# Designing a minibinder against a TetR-family protein

The target, a TetR-family regulatory protein from Bacillales: MSDTSNNPSAIRSQEWLTDALLSLLEEKSFYKITIKEIAEQAVLDRSTFYRHFDSKNAVLERYLHQLAQEYLRRLDAGEIMDMGKVASIFITFWMENIDFIRIIRKNDLDSLLLKTFNKHLPSIHRLTENKFSYIISEENMEFALAFNAGGMWNILMKWVDSDFQHTYDDLIKAFEEITRFNYARQDMETKEK

The starting binder, 63 residues long: MKEEIKKAIEIIDELIEIAEEEIKELKKIVKENNDDDVREIYFEVLRLKRALRWAKRQLKKLL

Here is the predicted structure of the unmutated complex.
Amino acid sequence: MSDTSNNPSAIRSQEWLTDALLSLLEEKSFYKITIKEIAEQAVLDRSTFYRHFDSKNAVLERYLHQLAQEYLRRLDAGEIMDMGKVASIFITFWMENIDFIRIIRKNDLDSLLLKTFNKHLPSIHRLTENKFSYIISEENMEFALAFNAGGMWNILMKWVDSDFQHTYDDLIKAFEEITRFNYARQDMETKEK
Amino acid sequence: MKEEIKKAIEIIDELIEIAEEEIKELKKIVKENNDDDVREIYFEVLRLKRALRWAKRQLKKLL
């Protein structure tokens, strides 16, 4: 990333190119969108695009990073008392962004989304570790978070693929049952870390 | 009520049409002047159109 990527003018251009891509995604497949079209939509030239991004995938990655940051802010602000509340925040967040999730599924871009959010697992851990007790050892916590994130993602994708056959409450109930089953050890005796 | 939902959808469709006309005019101005303040307004209207389309979609689920 060049030093110019952090100045206000460069950030503004990156935001415009990102918004241009999002606007085009309302109208056509990601695979049919060209860099020329993104630049034209932002009313910028192609050289400006290449100063900030190597590819249209890089533009999408920037947007995914922004979504991840917003999700972290919601976790930080939330009253998290158990994994059910984490699931509630997760489902609510993605319901607000569900048209984008449909676009991701349609374009087979799931792995990019998962990769981006997995980069933030340490931050998710930090925001939740002091809010409730885990029965998983600290040395295995990163694996447990990755396992849970993967499961939550797979359930969300299944719900999208079923065209939302289940209700929000159905999903929350399912997550609560799965969480109880997977983390069934009560707070009877904790092993201090 | 379904009749009120249909009326709300019609209002949203009218707002989307207005937004589309404003987008067209703002884009022309940005092309002619390369004005970043107008470009920002252009993107604000684009985001508004996306929000309106999302709202319409949610209302249609109630029919």

The site is mostly helical. It includes the target's Arg12, Trp16, Asp19, Leu22, Ser23, Glu26 and Glu27, a stretch from Glu40 to Leu44 that ends in a loop, and Ile98, Asp99, Arg102 and Phe164. The binder's second helix makes most of the contacts, while its first rests on the target's Val43.

All structures and binding outcomes here are computed predictions, not laboratory measurements. Each mutant is built from and compared with the reference, the best design so far. Swaps always name binder residues.

## 1. K27T

Does K27T undermine the reference's predicted binding?

Yes, and it is dropped. Lys27, on the first helix, lies against the target's Val43, which threonine only grazes. Lysine's longer carbon chain probably covers that nonpolar side chain better. New contacts from the binder's Tyr42 and Arg50 do not compensate.

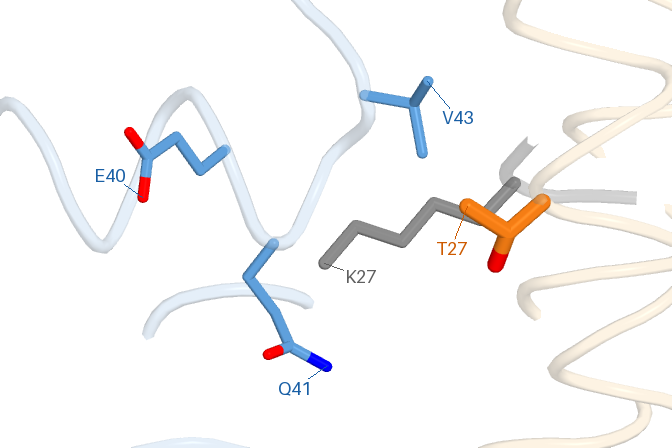
K27T near the target's Glu40, Gln41 and Val43, with the old side chain gray, the new one orange and target residues blue. In every panel, a dashed line is a polar contact in that particular model; only those that persist from model to model count as bonds in the text.

## 2. E40S+F43W

Say we make E40S+F43W. Is binding predicted to gain, lose or hold?

It loses heavily, so neither swap stays. On the second helix, Glu40 hydrogen-bonds to the target's Trp16, and Phe43 packs against its Trp16, Asp19, Ala20 and Ala42. The mutant cannot be placed reliably on the target. Serine may be too short or tryptophan too bulky, but their effects cannot be separated.

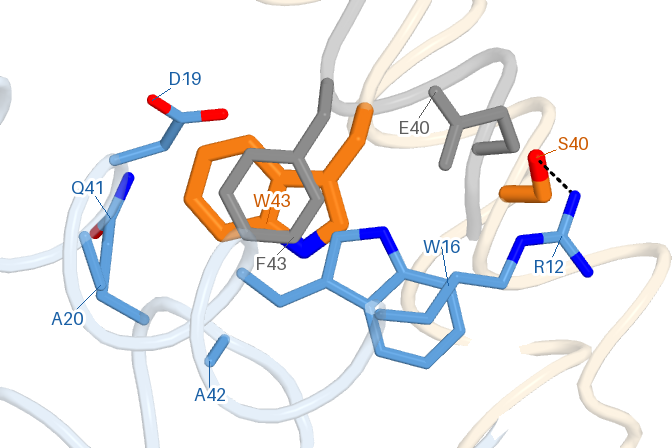
E40S+F43W with the target's Arg12, Trp16, Asp19 and Ala42.

## 3. D36E

Rank D36E against the reference: which is predicted to bind more strongly?

The reference, so Asp36 stays. Both acids, early in the second helix, pack on the target's Trp16. The contacts do not explain why an extra methylene hurts.

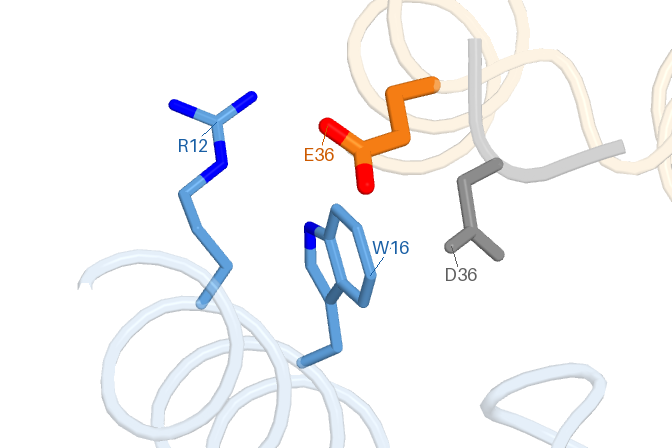
D36E beside the target's Arg12 and Trp16.

## 4. F43M

Does F43M weaken the modelled interaction?

No, it strengthens it and becomes the reference. Methionine keeps phenylalanine's contacts with the target's Trp16 and Ala42 but gives up Asp19 and Ala20. Elsewhere, the binder's Trp54 settles against the target's Asp99. A flexible chain may fit here more easily than a rigid ring, despite touching less.

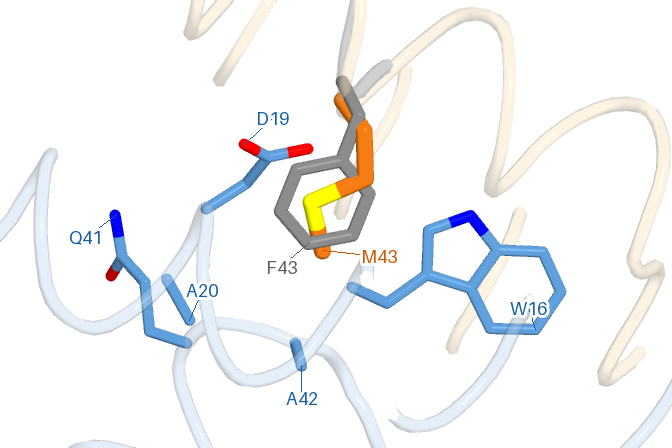
F43M among the target's Trp16, Asp19, Ala20 and Ala42.

## 5. M43I

Suppose we introduce M43I. Should we expect a gain, a loss or no real change?

A predicted gain, and Ile43 is carried forward. Isoleucine still packs on the target's Trp16, but trades Ala42 for Asp19. The binder's Arg53 also gains a salt bridge to the target's Glu27. Isoleucine's compact shape, branched close to the backbone, may seat the helix better.

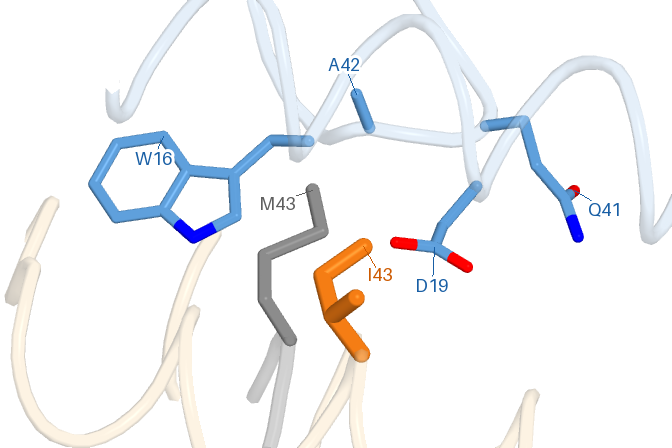
M43I with the target's Trp16, Asp19, Gln41 and Ala42.

## 6. Y42T

Which has the stronger predicted binding, Y42T or the reference?

The reference, which keeps Tyr42. This second-helix residue hydrogen-bonds to the backbone of the target's Gln41 and packs on its Val43. Threonine also has a hydroxyl but makes no lasting contact, probably for lack of reach. The binder's Lys27 and Leu46 pick up contacts with Gln41 without making good the loss.

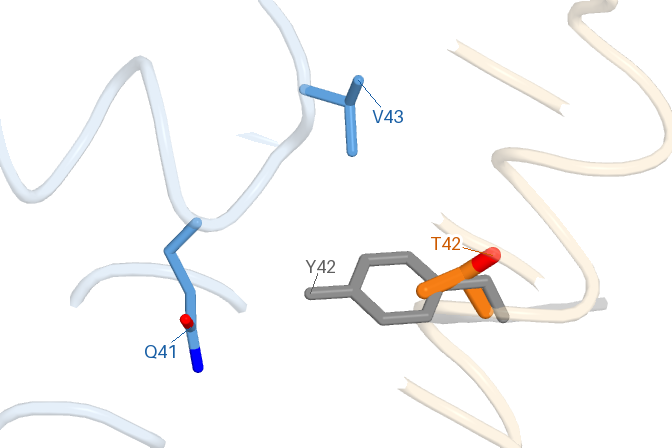
Y42T near the target's Gln41 and Val43.

## 7. E40D

Does E40D undercut the reference's predicted hold on the target?

No, it keeps pace, and Glu40 remains. Aspartate preserves the hydrogen bond to the target's Trp16, packs against that residue and forms a salt bridge with the target's Arg12, as does the binder's Asp37. The additions bring no clear benefit, perhaps because water competes for exposed charges.

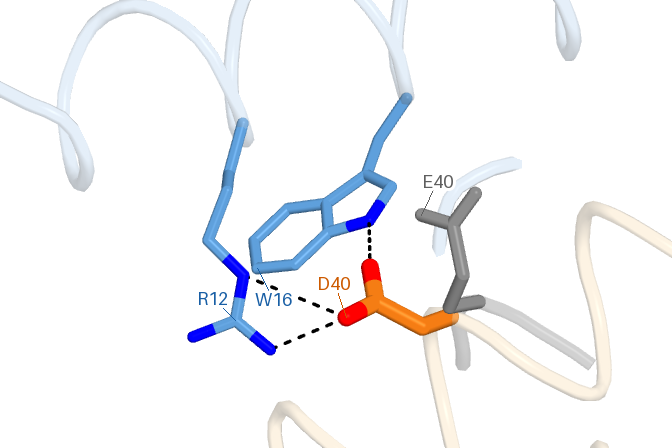
E40D beside the target's Arg12 and Trp16.

## 8. E40Y

Say we engineer in E40Y. Gain, loss or no real change in predicted binding?

A large loss, and the swap is discarded. Tyrosine gives up glutamate's hydrogen bond and only brushes the target's Arg12 and Trp16. A carboxylate is a good acceptor for tryptophan's ring NH, and the bulky phenol apparently cannot take over that role.

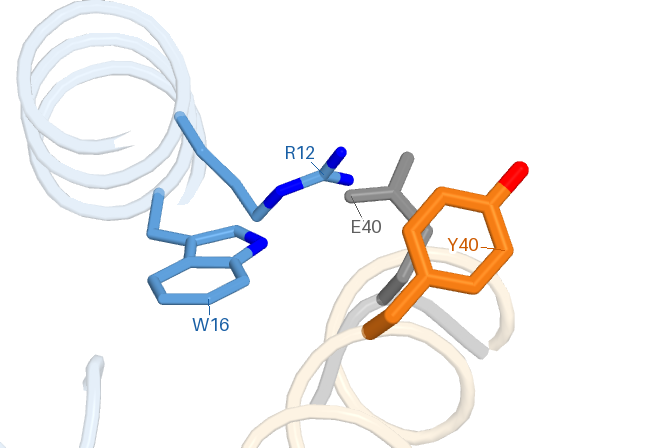
E40Y beside the target's Arg12 and Trp16.

## 9. K61Y

Rank K61Y against the reference: which is expected to bind more tightly?

Neither, as they look equivalent, so Lys61 stays. Near the end of the second helix, lysine packs on the target's Asp163 and hydrogen-bonds to its backbone. Tyrosine instead hydrogen-bonds to the target's Arg102 and packs on both Arg102 and Phe164. One set of contacts seems to offset the other.

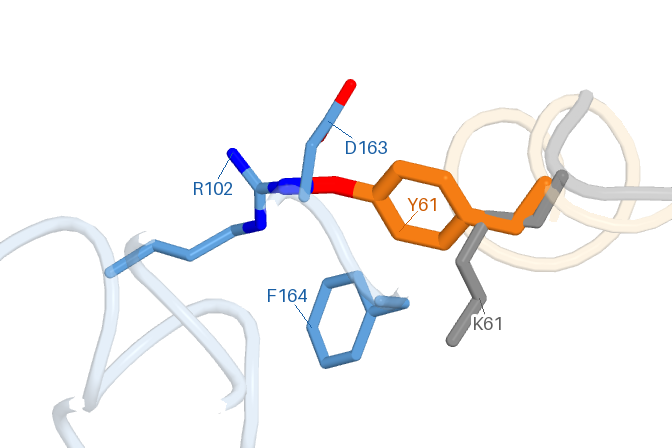
K61Y with the target's Arg102, Asp163 and Phe164, the old binder laid onto the new pose.

## 10. I43L

Does I43L undermine the predicted binding?

Yes, severely, and Ile43 is retained. Both isomers pack on the target's Trp16 and Asp19, so the contacts do not explain the gap. Leucine branches one carbon farther from the backbone, which suggests that exact shape matters here beyond hydrophobicity.

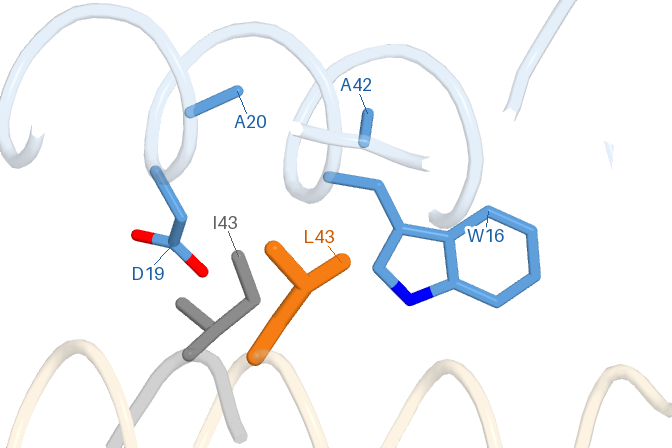
I43L among the target's Trp16, Asp19, Ala20 and Ala42.

## 11. W54S+K61R

Suppose we make W54S+K61R. Does modelled binding rise, fall or stay level?

It rises, and both swaps enter the reference. Late in the second helix, Trp54 packs on the target's Ile98, whereas serine hydrogen-bonds to its Asp99. Arg61 leaves lysine's partner, the target's Asp163, to pack on Phe164. A hydroxyl suits a carboxylate, and arginine can lie against an aromatic ring, but neither swap can be credited alone.

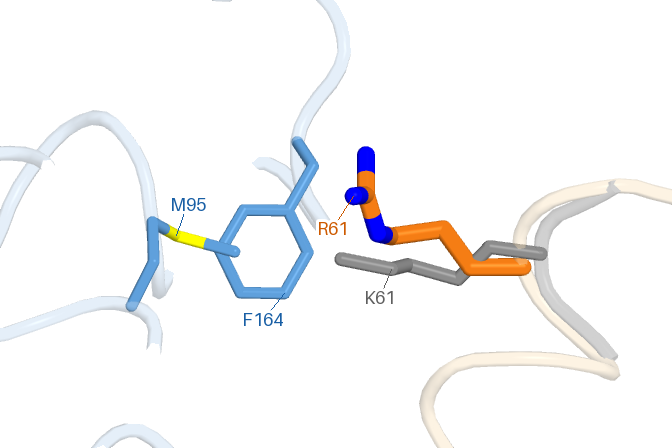
K61R near the target's Met95 and Phe164, the old binder laid onto the new pose.

## 12. L46R+R50K

Between L46R+R50K and the reference, which is predicted to bind better?

The reference, by a wide margin, so both swaps are dropped. Midway along the second helix, Leu46 packs on the target's Ser23, while arginine hydrogen-bonds to it instead. Arg50 forms a salt bridge and a backbone hydrogen bond with the target's Asp19, and packs on its Leu22 and Glu26. Lysine keeps only the Glu26 contact. Losing arginine's broad bonding group is a plausible cause, though L46R may contribute.

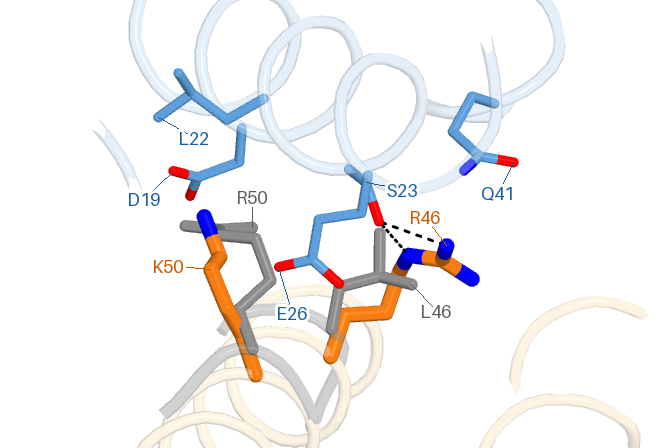
L46R+R50K with the target's Asp19, Leu22, Ser23 and Glu26.

## 13. R39L+S54G

Does R39L+S54G erode the reference's computed binding?

Yes, greatly, and neither swap is kept. Arg39, on the second helix, packs on the target's Trp16 and Leu44 and hydrogen-bonds to the backbone of its Ala42 and Val43. Leucine touches Trp16 and Val43, but its side chain cannot hydrogen-bond. Gly54 loses serine's bond to the target's Asp99, and the binder's Lys31 comes away from Val43. Either swap could be responsible, and glycine may also loosen the helix.

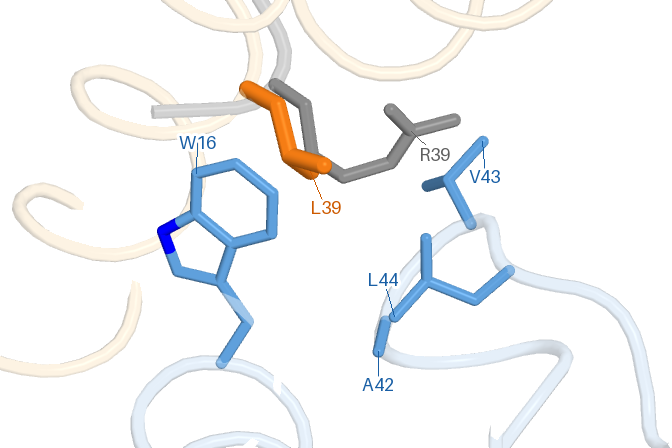
R39L with the target's Trp16, Ala42, Val43 and Leu44.

## 14. E40D

Say we try E40D again, now alongside Ser54 and Arg61. Predicted gain, loss or no real change?

No real change, so Glu40 stays. Aspartate again hydrogen-bonds to and packs on the target's Trp16, and joins the binder's Asp37 in pairing with the target's Arg12. Either acid seems to serve.

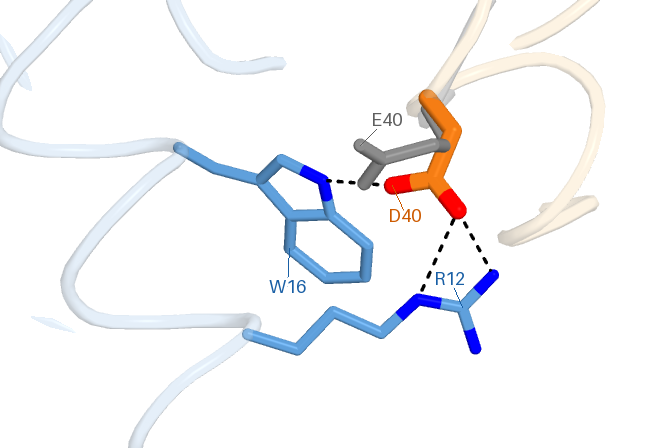
E40D with the target's Arg12 and Trp16.

## 15. R47V

Rank R47V against the reference: which has the higher predicted affinity?

They look about equal, and Arg47 remains. Valine preserves this second-helix position's packing on the target's Asp19 but loses its salt bridge. The binder's Arg50 loses its bonds to Asp19 too, while Leu46 gains contact with the target's Gln41. Pairing with Asp19 therefore looks dispensable here, which cautions against blaming it alone for the L46R+R50K result.

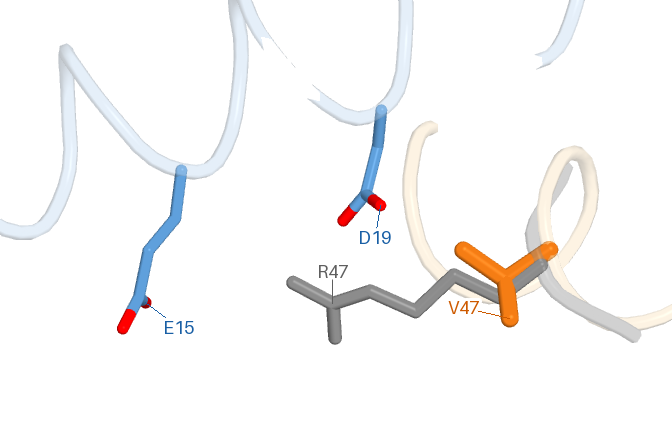
R47V near the target's Glu15 and Asp19.

## 16. K31V

Does K31V compromise the modelled binding?

No, it holds level, and the reference is unchanged. Lysine and valine both pack on the target's Val43 from the first helix. Nonpolar contact seems to be enough here, with no need for a charge.

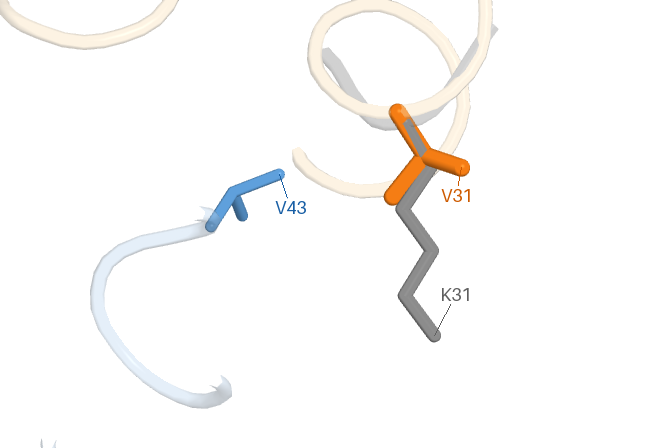
K31V beside the target's Val43.

## 17. E40L

Suppose we introduce E40L. Is a gain, a loss or a tie predicted?

A loss, so Glu40 is kept. Leucine cannot make glutamate's hydrogen bond and has only glancing contact with the target's Trp16. Together with the aspartate and tyrosine mutants, this suggests that the position needs a well-placed acceptor more than hydrophobic bulk.

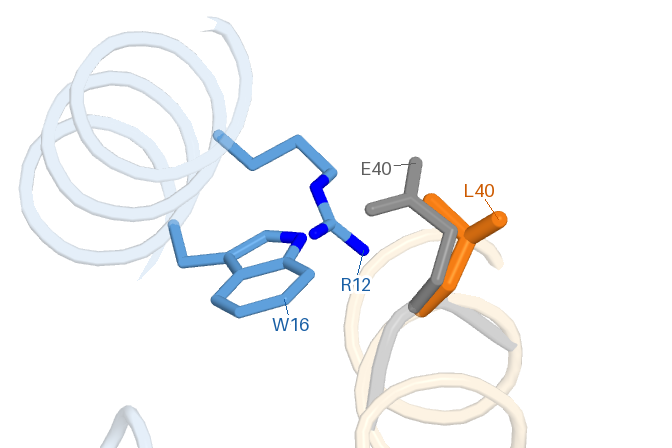
E40L beside the target's Arg12 and Trp16.

## 18. K31G+I43L

Which is predicted to bind more strongly, K31G+I43L or the reference?

The reference, and both swaps are dropped. Glycine all but loses Lys31's contact with the target's Val43, while Leu43 touches the target's Trp16 and Asp19 as isoleucine does. The binder's Arg57 no longer sits near the target's like-charged Arg102, yet this does not rescue the mutant. I43L alone hurt an earlier reference, so it is a likely contributor, leaving glycine's effect uncertain.

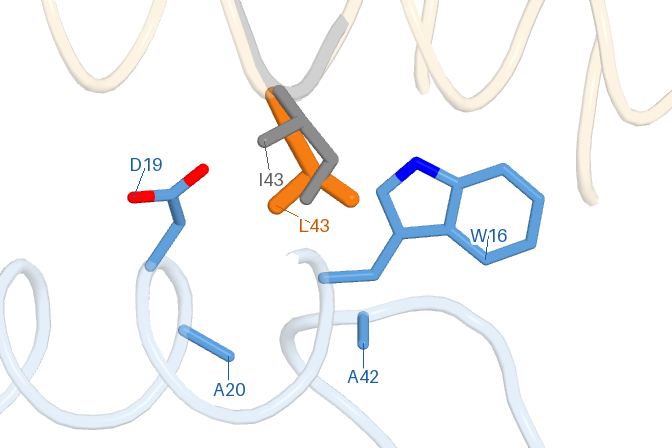
I43L with the target's Trp16, Asp19, Ala20 and Ala42.

## What this target wants

The best design carries F43I+W54S+K61R. It has a confidently modelled interface and is predicted to bind far better than the starting binder.

Its sequence: MKEEIKKAIEIIDELIEIAEEEIKELKKIVKENNDDDVREIYIEVLRLKRALRSAKRQLKRLL

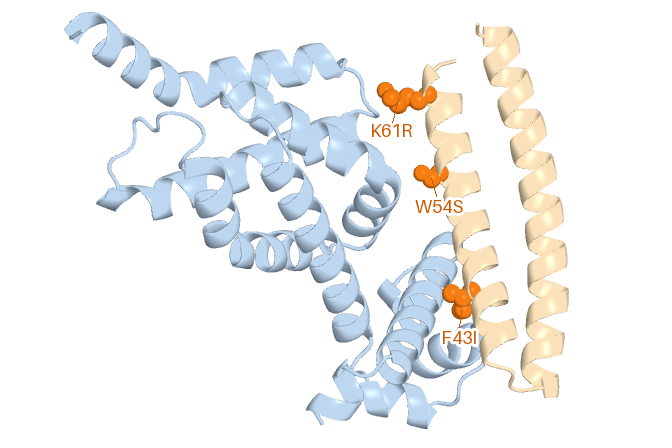
The final complex, with the target pale blue, the binder pale orange and side chains that differ from the start as orange spheres.

Around the target's Trp16, the predictions favor isoleucine at binder position 43, an acid at 40 and aspartate over glutamate at 36. Along the target's Gln41 to Leu44, they favor the long side chains of the binder's Lys27 and Tyr42, while position 31 accepts lysine or valine. The binder's Arg39 bonds to the target's backbone there and looks worth keeping, though it was only changed in a pair.

The same caveat applies to the binder's Leu46 and Arg50, which cover the target's Asp19 to Glu26. Farther along, the binder's Arg53 and Arg57 pair with the target's Glu26, and Arg57 also with Asp99. Ser54 and Arg61 are favored together, facing the target's Asp99 and Phe164. Binder position 47 tolerates valine.

The predictions argue against leucine at binder position 43, leucine or tyrosine at 40, and threonine at 27 or 42. They also disfavor assuming that similar side chains are interchangeable, or that extra salt bridges must help.